Engineer: The target is a rubrerythrin diiron-binding domain-containing protein from Thermocladium: MDLEELRRKAERALQAEARALSSLLEISRNAGEETAELLSTVIFETALHMEIMRGIMTAVDLTRRAGESGFRGSAGLSDVRRELGKQDEIEREAYELYLDLAKTEENSFVRELFNAIARDEEVHHALLKYVESRALSGPPHG

The starting minibinder is: GRRERRRRELFKKLLFFSLFLVYFLSRAIRLVFRFAFADDDDDDEDDRVRKFLRLLKIVVRITKKIIKLMIKNVKDFLRRHR

Predicted structure:
């Protein structure tokens, strides 16, 4: 098994999830209470996916004695409706990324894990579409 | 030989799974605590406990899925190399 390539795949996935998490947190801060509550499950699951990818990277690093660190800042948001649309595209990109990573992954456990995470991203896409539709129907509570 | 290589591959697989589970579970539990208890000045302990249990249920669900994948992976490996 090519551990270095596996590590690179996990790192790419981690970076995608980190972007999604940062965006979701900003949307949640600027959203009304109902929207923030709907997003809370997506936010937690996104953070949990990051821990899965970090777990893969750590398992690789323990055999190689290498480490990695990363840090991200948050982005400001000015329009929740527009940002929900952008977030949906981020979730679609994550879905496609996990499917692409699965296509070429020779480790069958990791391949199936990527597919399972892709299914979670599909559920997040559906939830974001629902939230977006509520935001577009007017300002029920803001 | 072949059987010795197969045993080494199985051992490496199980070692990787064990390392992954230890790290993931440790970090996942910490994440549950951070999400359940980090965010409020509100003293409603019932809401915090409810949130903690909800988040823990998500972690348990994901962990079960991961373990099922690990077991399937080992079973498939043994079937192919019997």
């Amino acid at each position: 098994m090519d551990l270095e390539e596996l590590r690179r795949k996990a790192e790419r996935a981690l970076q995608a999830e980190a972007r999604a998490l940062s965006s979701l947190l900003e949307i949640s801060r600027n959203a009304g209470e109902e929207t923030a509550e709907l997003l809370s499950t997506v936010i937690f699951e996104t953070a949990l996916h990051m821990e899965i990818m970090r777990g893969i990277m750590t398992a690789v690093d323990l055999t190689r004695r290498a480490g990695e660190s990363g840090f991200r800042g948050s982005a400001g948001l000015s329009d929740v409706r527009r940002e929900l649309g952008k977030q949906d595209e981020i979730e679609r990109e994550a879905y496609e990324l996990y499917l692409d990573l699965a296509k070429t992954e020779e480790n069958s456990f990791v391949r199936e894990l990527f597919n399972a995470i892709a299914r979670d991203e599909e559920v997040h896409h559906a939830l974001l579409k629902y939230v977006e539709s509520r935001a577009l129907s007017g300002p029920p509570h803001g | 030989g072949r059987r010795e290589r197969r045993r080494r591959e199985l051992f490496k697989k199980l070692l990787f799974f064990s390392l992954f589970l230890v790290y993931f579970l440790s970090r996942a539990i910490r994440l549950v605590f951070r999400f359940a208890f980090a965010d409020d000045d509100d003293d409603d302990e019932d809401d915090r406990v409810r949130k903690f249990l909800r988040l823990l249920k998500i972690v348990v669900r994901i962990t079960k899925k991961i373990i099922k994948l690990m077991i399937k992976n080992v079973k498939d490996f043994l079937r192919r190399h019997r």

Where do they meet?

Analyst: Two binder helices lie across a largely hydrophobic, helical surface. The first covers the target's stretch from I43 to L62. The second shares target F44 and L48 and reaches the patch around F109. All structures and outcomes here are predictions, with no measured affinities behind them.

Engineer: In the first round, is L31S+K72Y a downgrade from the starting design?

Analyst: Yes, a large predicted downgrade. Binder L31 packs against target F44, A47 and L48, while binder K72 forms a salt bridge with E112. The variant cannot be placed reliably, and either mutation could be responsible.

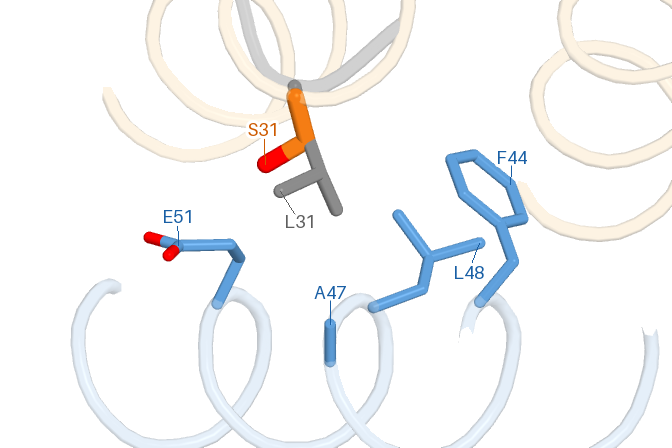
L31S beside target F44, A47, L48 and E51, with the old side chain gray, the new one orange and target residues blue. These views use one predicted model apiece and draw its polar contacts as dashes; only those that persist from model to model count as bonds in the text.

Engineer: Say we put Y23H into the binder. Gain, loss or no real change?

Analyst: A predicted loss. Binder Y23 lies over target R54, G55 and T58, and with histidine the binding arrangement becomes uncertain. The smaller ring may cover that surface less well.

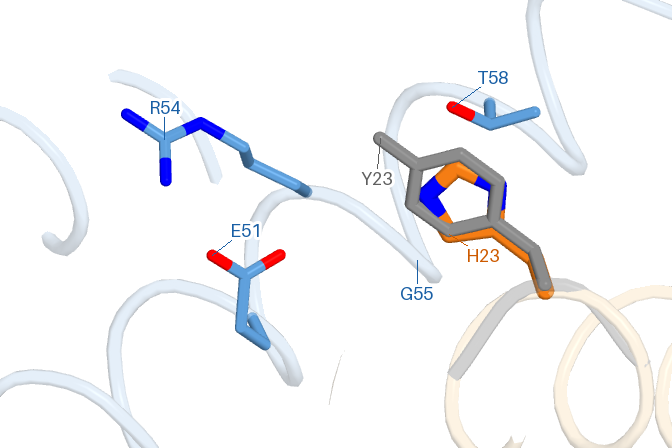
Y23H near target E51, R54, G55 and T58.

Engineer: Does L55Y give the target a stronger partner?

Analyst: Yes, a stronger one in the model, so we keep it. Both side chains, on the second helix, touch target F44, but tyrosine offers an aromatic face, which may suit it better. Binder R54 also gains a salt bridge to target E37.

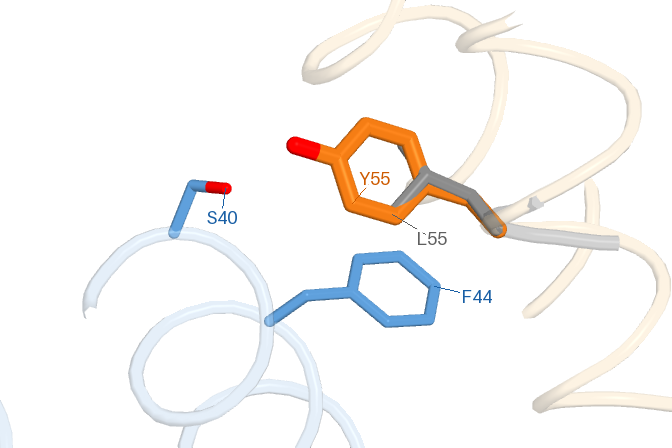
L55Y near target S40 and F44.

Engineer: Does R27M improve recognition of the target?

Analyst: No, predicted recognition is about the same, so R27 stays. Methionine still touches target E51, giving up both a salt bridge to it and an unfavorable proximity to target R54. Binder Y23 gains a hydrogen bond to E51, and L19 reaches A59. These changes may cancel.

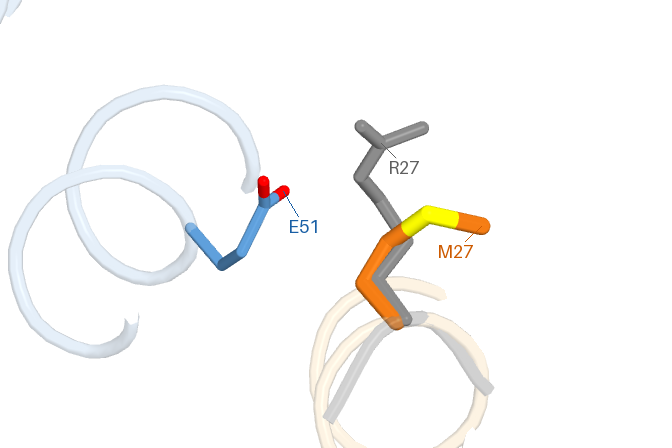
R27M beside target E51.

Engineer: Before I order F16T, does it hurt binding?

Analyst: Yes, binding is expected to suffer. Binder F16 rests on target A59 and V60, whereas threonine makes no lasting contact, probably being too short. Binder L19 also loses target L62.

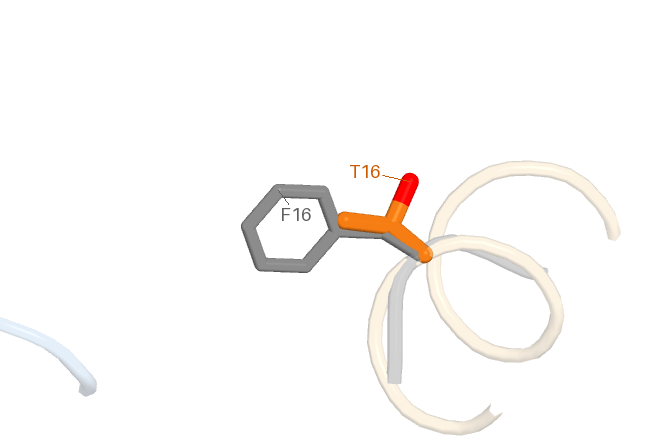
F16T, with no target residue close enough to draw.

Engineer: Does K51R push affinity up or down?

Analyst: Neither direction, the prediction suggests, so we leave it out. Neither side chain holds onto the target from this second-helix position, and the charge is unchanged. Binder I29 and F33 pick up target Y98 and L101, without evident benefit.

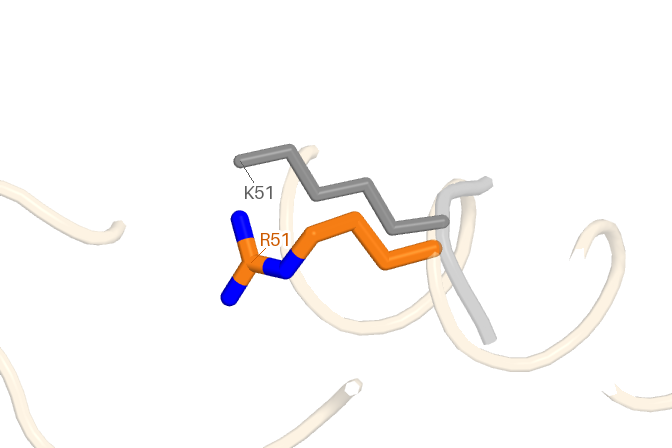
K51R, with no target residue close enough to draw.

Engineer: Is F20G a downgrade from the best design so far?

Analyst: Yes, a severe one as modelled. Binder F20 sits against target I52, G55 and I56, where G55's lack of a side chain presumably leaves room for a ring. The new glycine only grazes G55 and A59, and the binder shifts. Glycine also tends to destabilize helices.

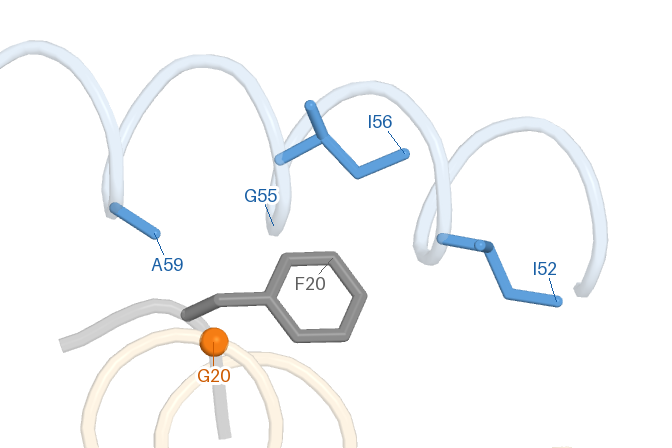
F20G near target I52, G55, I56 and A59.

Engineer: And F20H+F33M: gain, loss or no change?

Analyst: A large computed loss, with no dependable placement of the binder. Binder F33 has no stable contact to lose, so I suspect the polar histidine between the target's isoleucines, though this pair cannot establish that.

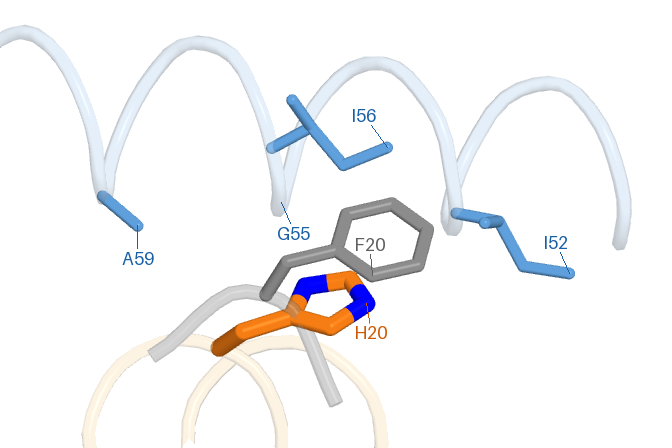
F20H near target I52, G55, I56 and A59.

Engineer: Does F20Y+E45Y, both in the binder, make a stronger partner?

Analyst: No, a far weaker one is predicted. The binder's E45 makes no regular target contact, while tyrosine at 20 might force a hydroxyl into the hydrophobic patch. No convincing complex emerges, and the two effects cannot be separated.

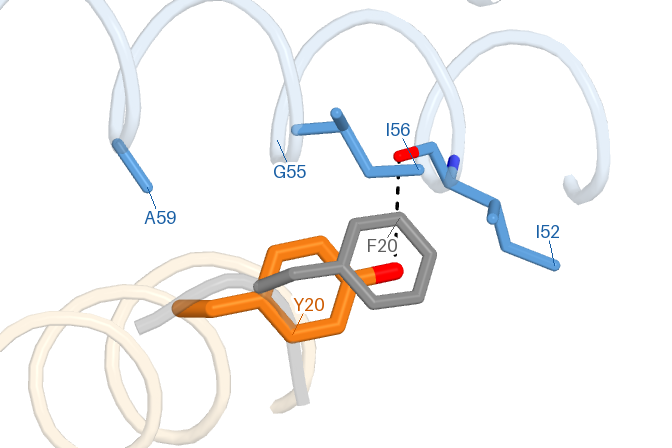
F20Y near target I52, G55, I56 and A59.

Engineer: Does I29K improve recognition?

Analyst: Yes, modelled recognition improves, and it joins L55Y. Binder I29, on the first helix, has no consistent partner. Lysine forms salt bridges with target E91 and E121 and leans on Y98. The binder repositions: its F16, L19 and V22 gain target L6, A59 and L128, while Y23 leaves target R54 and G55, and R27 moves clear of that arginine. The benefit may extend beyond the new charge pairs.

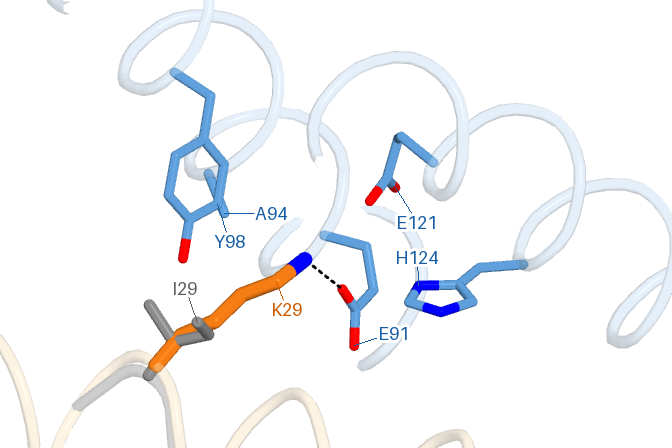
I29K among target E91, Y98, E121 and H124.

Engineer: Before L31E goes on the order sheet, does it hurt?

Analyst: Yes, predicted binding suffers badly. Leucine's packing on target F44, A47 and L48 gives way to an unresolved arrangement. Burying a negative charge there, close to target E51, is probably costly.

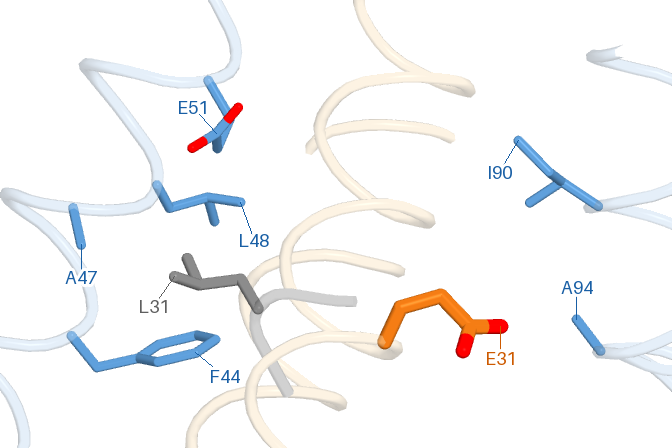
L31E near target F44, A47, L48 and E51.

Engineer: Which way does K29W push affinity?

Analyst: Down, by the prediction. Tryptophan cannot replace lysine's salt bridges to target E91 and E121, and it fails to hold Y98. Binder Y23 also loses target L62, E83 and Q87. Like the earlier isoleucine, it suggests that hydrophobic bulk offers little here.

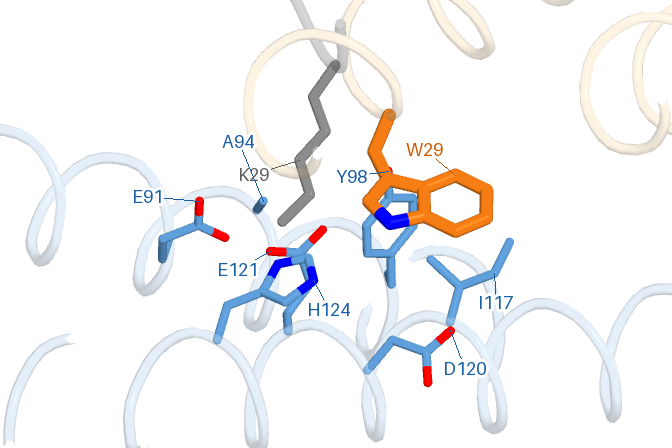
K29W among target E91, Y98, E121 and H124.

Engineer: Should F17Y+N73D count as a downgrade?

Analyst: No, it is a predicted upgrade, and both carry forward. In the best design so far, binder F17 and N73 have lost their starting contacts. Y17 and D73 restore packing on target F109 from both helices, and D73 hydrogen-bonds to S108. Neither earns the credit alone. Meanwhile binder K29 loses target E121, L25 loses H124, and R27 again approaches target R54.

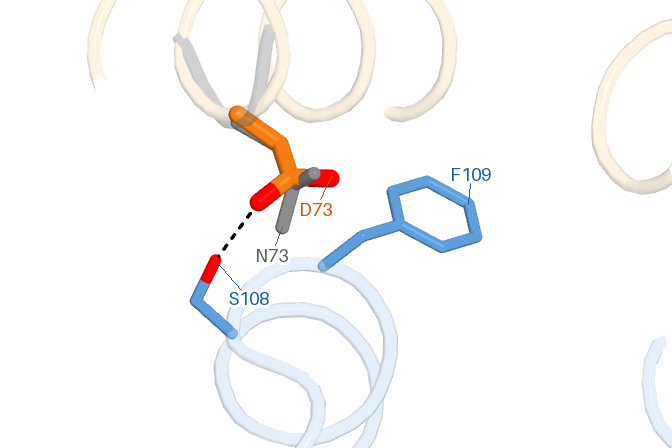
N73D beside target S108 and F109.

Engineer: Say we introduce L31F. Gain, loss or no change?

Analyst: A large loss in the model. Phenylalanine keeps target A47 and touches E51, but gives up F44 and L48. Binder Y23 trades target L62 for R54 and G55. Hydrophobicity alone seems insufficient here; leucine's shape probably matters too.

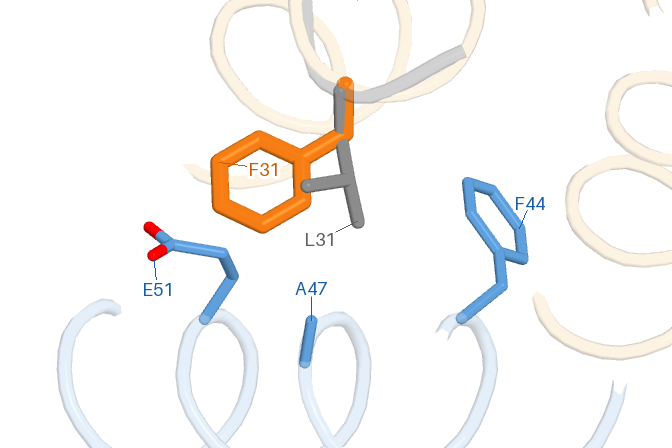
L31F near target F44, A47 and E51.

Engineer: Does Y23N+F35S give the target a stronger partner?

Analyst: No, it is expected to be much weaker. At binder position 23, asparagine keeps target T58 but loses L62. At 35, serine keeps F44 but loses I43 and A47, and the binder moves. Removing two rings likely strips away too much packing, though each one's share is unknown.

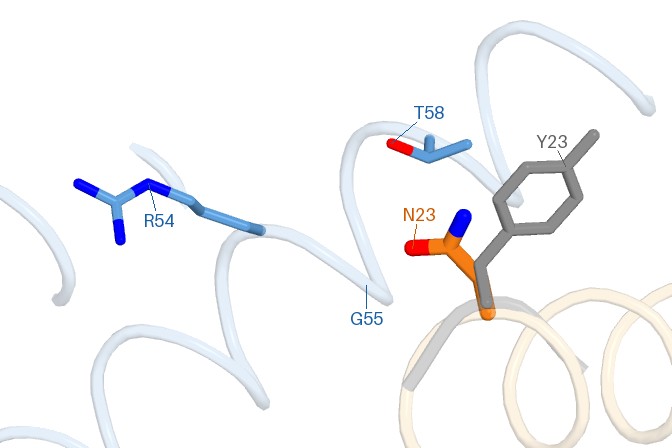
Y23N near target R54, G55 and T58.

Engineer: Does F20L improve recognition?

Analyst: No, computed recognition worsens. Leucine keeps target G55 and I56 and touches F109, but loses I52. It preserves the hydrophobic character, yet seems to fill the space less well than phenylalanine.

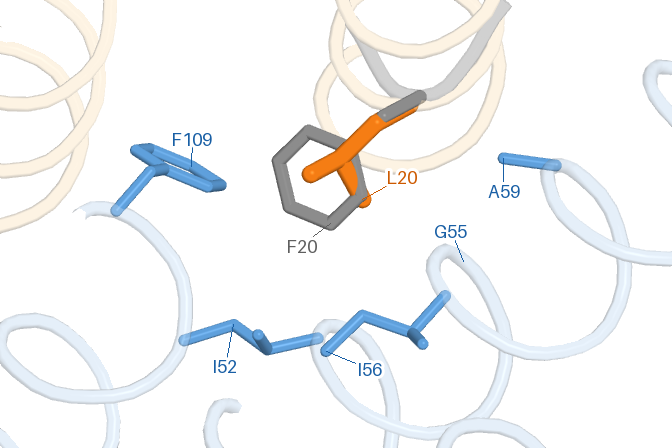
F20L near target I52, G55, I56 and F109.

Engineer: Which design comes out best overall?

Analyst: The one carrying F17Y+I29K+L55Y+N73D, with a confidently modelled interface and far better predicted binding than the start: GRRERRRRELFKKLLFYSLFLVYFLSRAKRLVFRFAFADDDDDDEDDRVRKFLRYLKIVVRITKKIIKLMIKDVKDFLRRHR

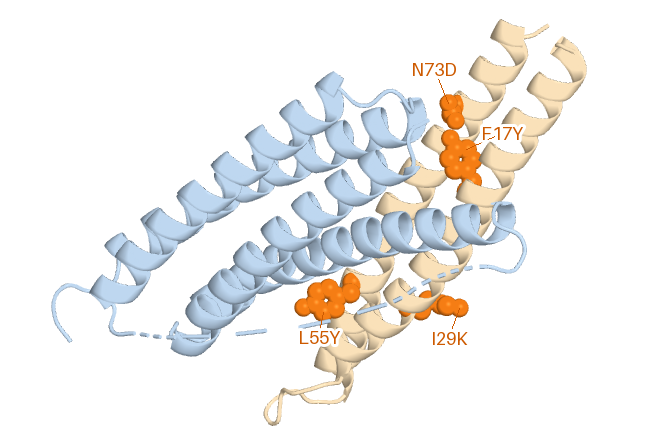
The whole final complex, with the target pale blue, the binder pale orange and side chains that differ from the start as orange spheres.

Engineer: So what does this target want from a binder?

Analyst: The predictions favor well-fitted hydrophobic side chains along the first helix: phenylalanine at 20 over target I52, G55 and I56, leucine at 31 against F44, A47 and L48, and large aromatics at 16 and 23. Binder F24 and F35 extend that surface, though neither is changed on its own. On the second helix, they favor tyrosine at 55 against target F44, with binder I58, V59, I62, I66, L69 and M70 continuing the packing toward F109.

Around the edges, they favor Y17 and D73 together by target F109 and S108, and binder arginines pair with target E37 and E45. Lysine at 29 beats both hydrophobic alternatives, although its salt bridges do not persist in the final model. Positions 27 and 51 tolerate the replacements tried. The predictions argue against shrinking the aromatics at 16, 20 and 23, putting an acid or a bulky ring at 31, and, less certainly, adding polar groups at 20.